The target was integration host factor subunit alpha from a Schekmanbacteria bacterium.

Target sequence: MTREDLKEKIREELGLSKQESSELVEEILNTLISTLAQGDDIILSGFGKFEIRSKKERIGRNPKTGTPYKISARKVVNFRPSKLFKDLLNR

Starting minibinder: ETLVAKVKRKFKEADPSAHLETLRNEIRIYLREELGFSAKAAEIKAANIMADVTMALKMELKQMAAKNPNFKFHVDGEANDEDQ

Modelled complex:
């Protein structure tokens, strides 16, 4: 489901104007993405959890030569869907 | 106050971890009070809308991971490159 698909579904289900639906979906997704980017998990009770973890830059070693090399800082989001949500997606 | 304005205000007030639950509640209330659905129908429709929101967020995160090598996205319980 794309952002544009969601805008259409929201417009139909909630009876909003095209502009109102677009504004709502933009607010929802941008807020959720911003929340994760700030390092906060997102929980939807009964549906699952989006977990964000920041992996720090560190120095690894080449196992053949022992030469140090940089492992870059990175962010990892893990989505843990509930059983209920998995069943909803496969219905 | 429009649904959009109410959601924006509630998001500013809510803990970040509670944004999805806040959204579900506001949609359920809107369906009841503005569109006249029964409590059960509003609950079901709100839950389905939240599933759609979650799928859209999942797609956004997949697209971000594809564009940014310093960002990874993993779905627990599904086969993916990180499990290999």
């Amino acid at each position: 489901m794309t952002r544009e698909d969601l805008k259409e579904k929201i417009r139909e289900e909630l009876g909003l104007s095209k502009q109102e639906s677009s504004e709502l979906v933009e607010e929802i997704l941008n807020t959720l993405i911003s929340t994760l980017a700030q390092g906060d998990d997102i929980i939807l009770s009964g549906f699952g959890k989006f977990e964000i973890r920041s992996k720090k830059e560190r120095i690894g070693r080449n196992p053949k030569t022992g030469t140090p090399y940089k492992i870059s800082a990175r962010k990892v989001v893990n989505f843990r869907p509930s059983k209920l949500f998995k069943d909803l997606l496969n219905r | 106050e429009t649904l959009v304005a109410k959601v924006k205000r509630k998001f500013k007030e809510a803990d970040p971890s509670a944004h999805l639950e806040t959204l579900r509640n506001e949609i359920r209330i809107y369906l009841r009070e503005e569109l006249g659905f029964s409590a059960k129908a509003a609950e079901i429709k709100a839950a389905n809308i939240m599933a759609d929101v979650t799928m859209a967020l999942k797609m956004e995160l997949k697209q971000m991971a594809a564009k940014n090598p310093n960002f990874k996205f993993h779905v627990d319980g599904e086969a993916n490159d990180e499990d290999q």

All structures and outcomes described here come from computational prediction, and none reflects a measured affinity.

## Round 1: position 61

Swapping L to F at position 61, in the binder's third helix, was predicted to be deleterious. The leucine had rested against target L36 and F50. The ring kept both and reached I33 and V77, but binder F71, in the nearby strand, lost target K75. Despite its extra contacts, the aromatic side chain may have crowded the junction of helix and strand.

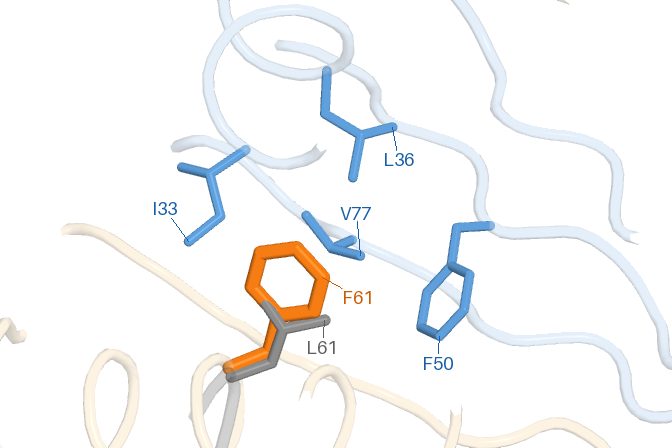
L to F at position 61, with the old side chain in gray, the new in orange, and target I33, L36, F50 and V77 in blue. Here and below, any dashes link polar atoms that lie close in one sampled model; a bond that most other predictions lack is treated as absent in the text.

## Round 2: positions 57 and 73

Two swaps, L to F at position 57 and F to Y at position 73, were together predicted to be neutral. In the third helix, F57 retained target L32 and F50 and added L29, I33, L36 and I42. In the strand, Y73 held target V77 and F79 but gave up F50. Gains and losses may have canceled, and neither swap was kept.

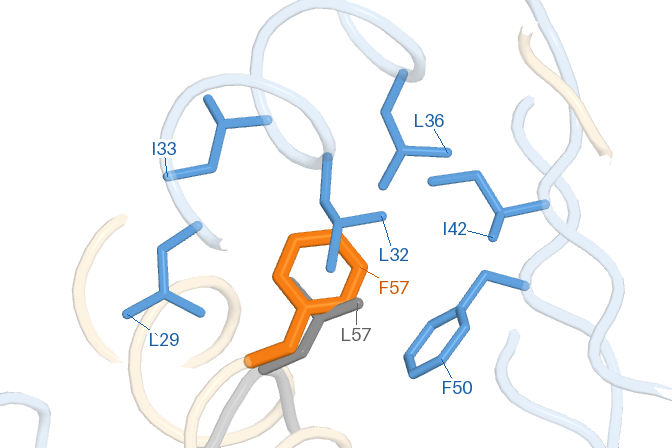
L to F at position 57, among target L29, L32, I33, L36, I42 and F50.

## Round 3: positions 61 and 76

Combining L to Y at position 61 with D to S at position 76 was computed to be unfavorable. Y61 touched target L36 and V77 but no longer F50. The loop serine preserved a backbone hydrogen bond to target F79 while forfeiting the aspartate's salt bridge to R80. Either change could have been responsible, although both aromatics at position 61 had now appeared in poorer designs.

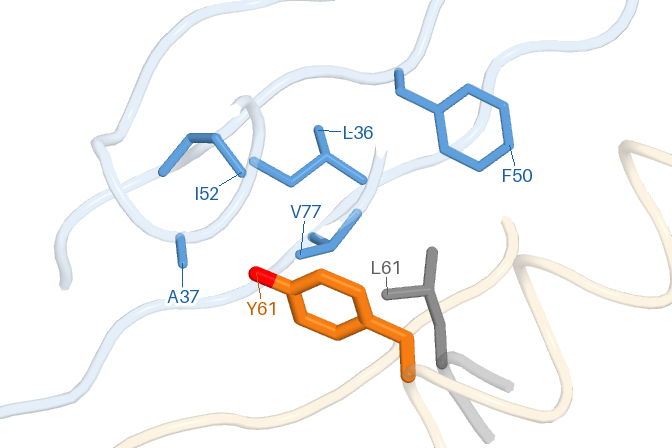
L to Y at position 61, beside target L36, A37, F50, I52 and V77.

## Round 4: positions 11 and 60

The prediction for F to Y at position 11 with E to R at position 60 was neutral. In the first helix, Y11 kept only T31 of the phenylalanine's target partners E27, I28 and T31. R60 still lay against target I33, but replaced a salt bridge to R3 with neighboring positive charges. New contacts from binder L57 and L61 to target I33 may have compensated. The running best was unchanged.

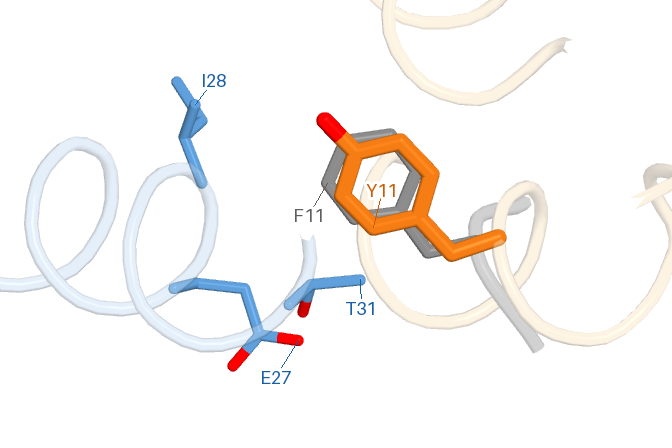
F to Y at position 11, near target E27, I28 and T31.

## Round 5: position 4

Changing V to L at position 4 was predicted to be neutral. Near the start of the first helix, the valine had met target E20, E23 and L24, whereas leucine met only the latter two. This largely acidic patch seemed to offer little to a longer hydrophobic side chain, and valine stayed.

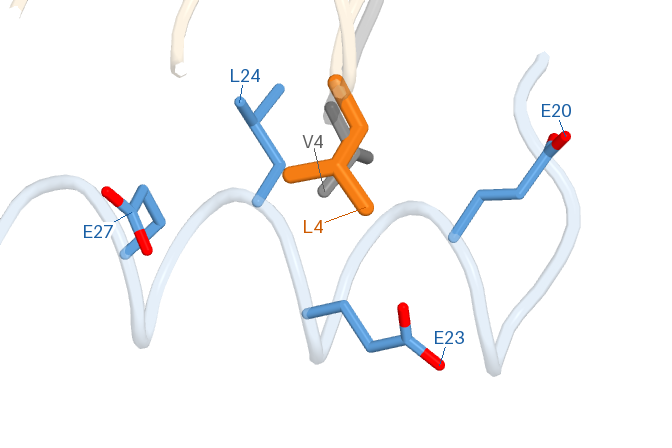
V to L at position 4, facing target E20, E23, L24 and E27.

## Round 6: position 54

Replacing T with I at position 54 was predicted to be beneficial, and this design became the running best. The threonine, in the third helix, had sat among target F50, F79 and F85. Isoleucine kept all three and added F47. It shares threonine's branched shape but lacks the hydroxyl, which probably suited a pocket lined with aromatic rings. Binder E21 and R24 also gained hydrogen bonds to target S45.

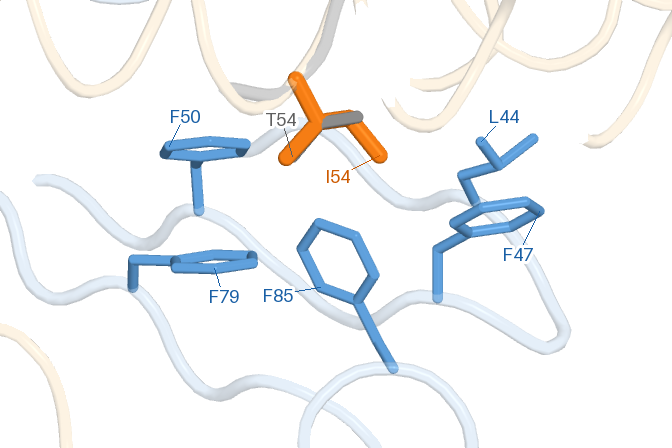
T to I at position 54, surrounded by target L44, F47, F50, F79 and F85.

## Round 7: position 4

On the new running best, V to L at position 4 was again computed to be neutral. This time leucine retained target E20, E23 and L24, and the backbone at binder positions 3 and 4 formed hydrogen bonds to E20. Such bonds at a helix end may have added little because water can satisfy the same groups. The swap was dropped.

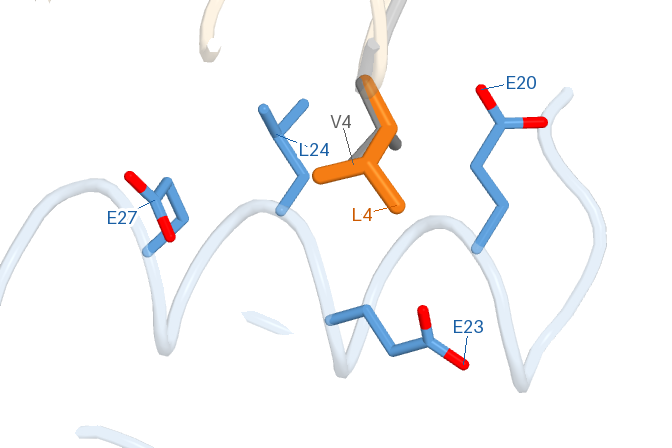
V to L at position 4, alongside target E20, E23, L24 and E27.

## Round 8: positions 3 and 71

Pairing L to F at position 3 with F to R at position 71 was predicted to be deleterious. F3, in the first helix, settled against target L14 and L24, which leucine had only grazed. R71 found no lasting partner where phenylalanine had covered target K75 and V77, and binder N70 lost its backbone hydrogen bond to K75. A loosened strand was the likelier cause, although neither swap was tested alone.

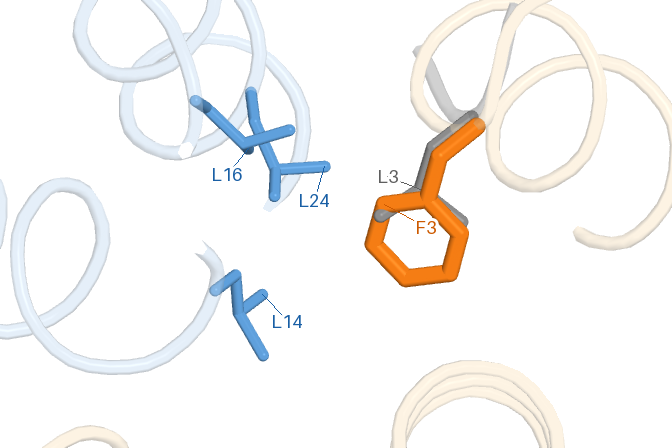
L to F at position 3, near target L14, L16 and L24.

## Round 9: position 49

A swap of I to L at position 49 was predicted to be neutral and was not retained. Both residues, in the third helix, contacted target E13 and L14, and leucine also reached I10. The site apparently accepted either shape of aliphatic side chain.

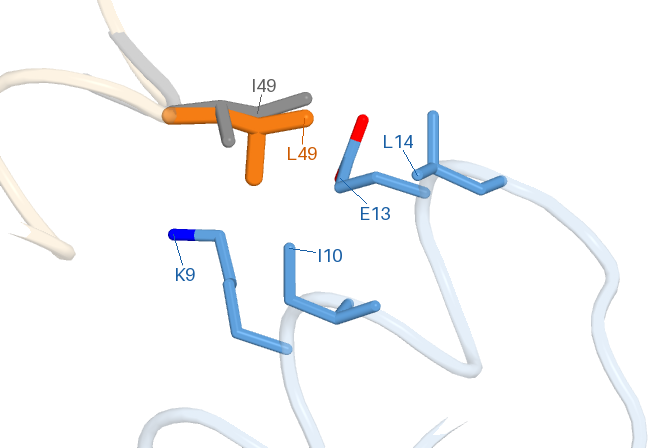
I to L at position 49, beside target K9, I10, E13 and L14.

## Round 10: position 48

Exchanging N for S at position 48 left the prediction essentially unchanged. Neither polar residue, in the third helix, engaged the target consistently, so there was probably little to gain or lose. Asparagine remained.

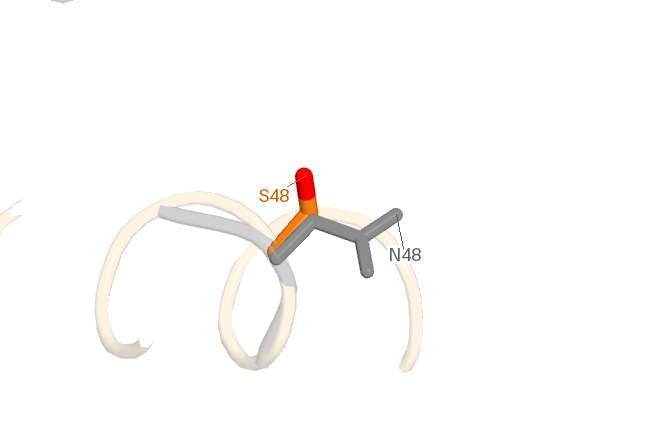
N to S at position 48, with no target residue close enough to be drawn.

## Round 11: positions 57 and 60

Together, L to W at position 57 and E to A at position 60 were computed to be unfavorable. Tryptophan added target L29, L36 and I42 to the leucine's L32 and F50, but binder F73 lost its contact with target F50. Alanine gave up both the salt bridge to target R3 and the contact with I33. Since round 4 had tolerated losing that bridge, crowding by tryptophan or the shortened side chain at position 60 seemed more plausible explanations.

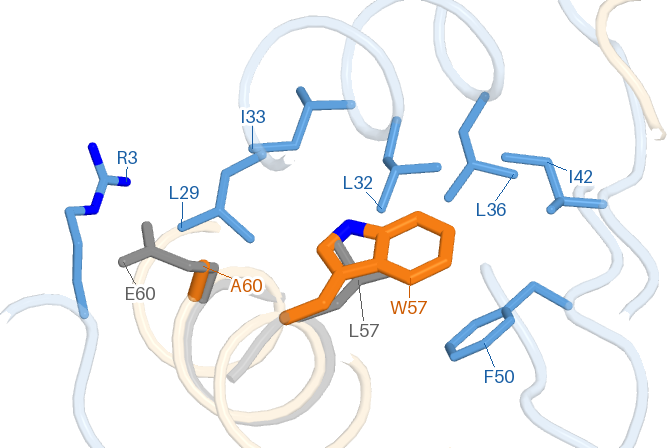
L to W at position 57 and E to A at position 60, with target R3, L29, L32, I33, L36, I42 and F50.

## Round 12: positions 19 and 48

Swapping H to F at position 19 and N to S at position 48 gave a neutral prediction. In the second helix, F19 stayed against target T31 and traded the histidine's hydrogen bond to T35 for a nonpolar contact, plausible for a residue bearing both a hydroxyl and a methyl group. S48 merely brushed target K9. Binder hydrogen bonds to target I43 and S45 disappeared without evident cost, and neither swap was adopted.

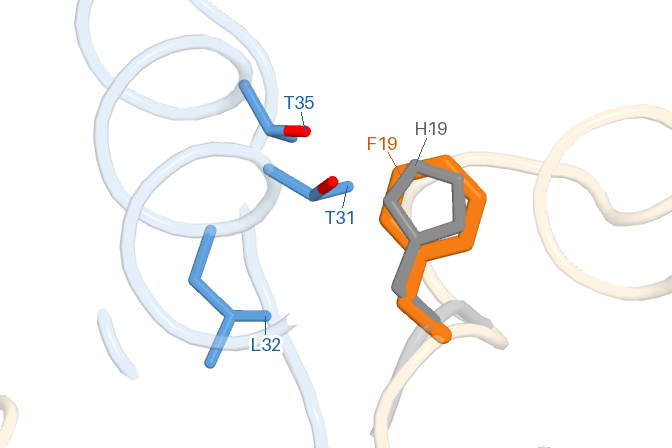
H to F at position 19, next to target T31, L32 and T35.

## Round 13: positions 48 and 52

The combination of N to S at position 48 and D to A at position 52 was predicted to be neutral. A52, in the third helix, still touched target M1 and K9 but lacked the aspartate's salt bridge to K9. S48 now formed a hydrogen bond to that lysine, perhaps substituting for the bridge. The running best stood.

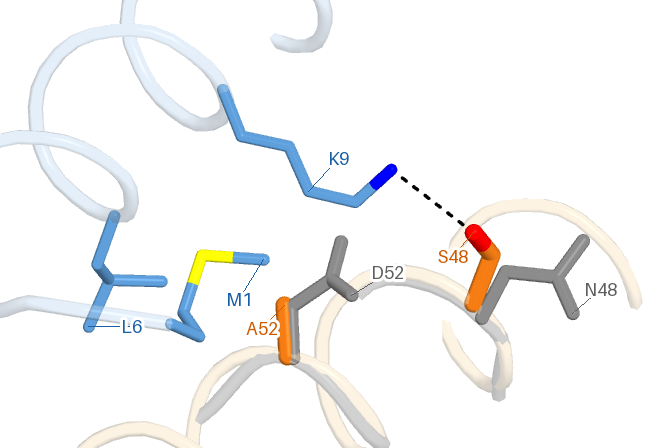
D to A at position 52 and N to S at position 48, near target M1, L6 and K9.

## Round 14: positions 11 and 53

Introducing F to S at position 11 and V to A at position 53 was predicted to be deleterious. Serine made only glancing contact with target E27 and T31, and none with I28. In the third helix, alanine scarcely reached target L6, against which valine had rested. Both swaps removed hydrophobic bulk and probably left gaps, but their effects could not be separated.

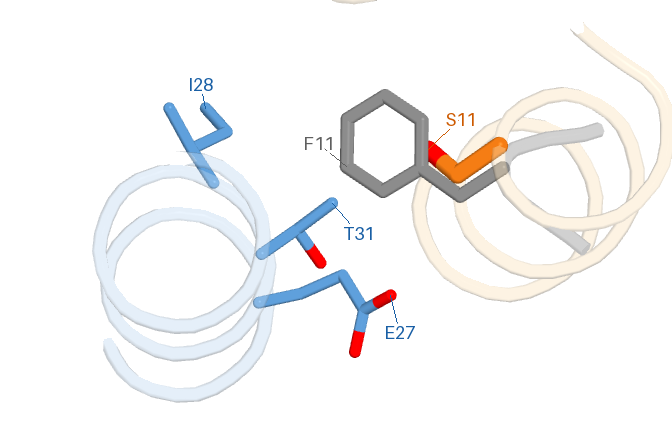
F to S at position 11, opposite target E27, I28 and T31.

## Round 15: positions 17 and 78

Two loop swaps, S to G at position 17 and E to L at position 78, were computed to be favorable, and both entered the running best. G17 made the same backbone hydrogen bond to target I43 as serine had, and neither residue at position 78 held a stable target contact. Glycine permits backbone angles that other residues disfavor, but the contacts did not explain the gain or show which swap produced it.

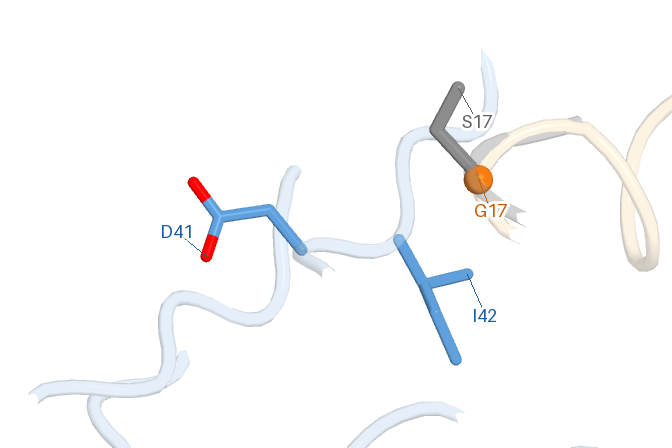
S to G at position 17, close to target D41 and I42.

## Round 16: positions 4 and 51

With V to L at position 4 and A to S at position 51, the predicted effect was neutral. L4 kept target E20, E23 and L24 and again added a backbone hydrogen bond to E20. In the third helix, serine touched target F85 as alanine had, suggesting room for a small polar group. Neither swap was carried forward.

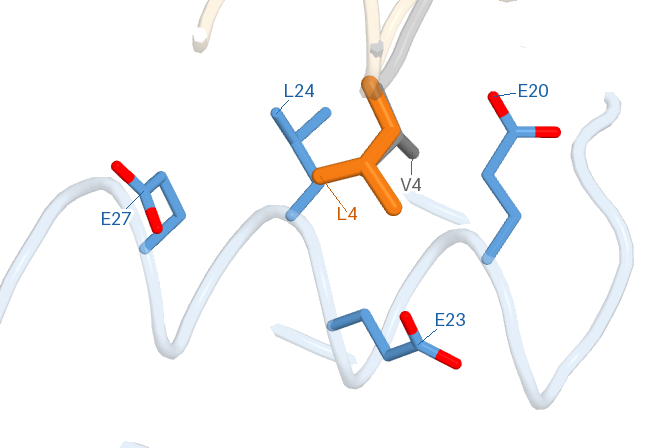
V to L at position 4, against target E20, E23, L24 and E27.

## The resulting design and the target's preferences

The best design overall came from round 15 and carried S to G at position 17, T to I at position 54 and E to L at position 78. It was predicted to be far better than the starting design, with a confidently modelled interface.

Final sequence: ETLVAKVKRKFKEADPGAHLETLRNEIRIYLREELGFSAKAAEIKAANIMADVIMALKMELKQMAAKNPNFKFHVDGLANDEDQ

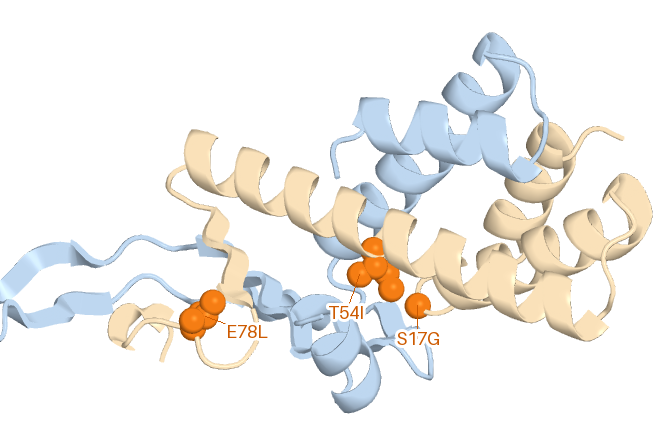
The final complex, with the target in pale blue, the binder in pale orange and the side chains that differ from the start as orange spheres.

The predictions favored a hydrophobic third helix fitted closely to the target. The clearest preference was for isoleucine over threonine at binder position 54, among target F47, F50, F79 and F85. Leucines at positions 57 and 61 covered target L32, L36 and F50, while V53 met target L6 and F11 met target I28 and T31. The binder's strand paired through its backbone with target K75, V77 and F79, supported by aromatic rings at positions 71 and 73 and a salt bridge from D76 to target R80. G17 and L78 were favored as a pair, for reasons that remained unclear.

Positions 4, 19, 48, 49, 51 and 52 tolerated the swaps tried, with no predicted benefit. The predictions argued against phenylalanine at position 61 and, less certainly because the swaps came in pairs, against tyrosine there, tryptophan at 57, arginine at 71, and shortening the side chains at 11, 53, 60 or 76. Overall, they favored nonpolar side chains matched to the available space over larger ones that simply touched more of the target.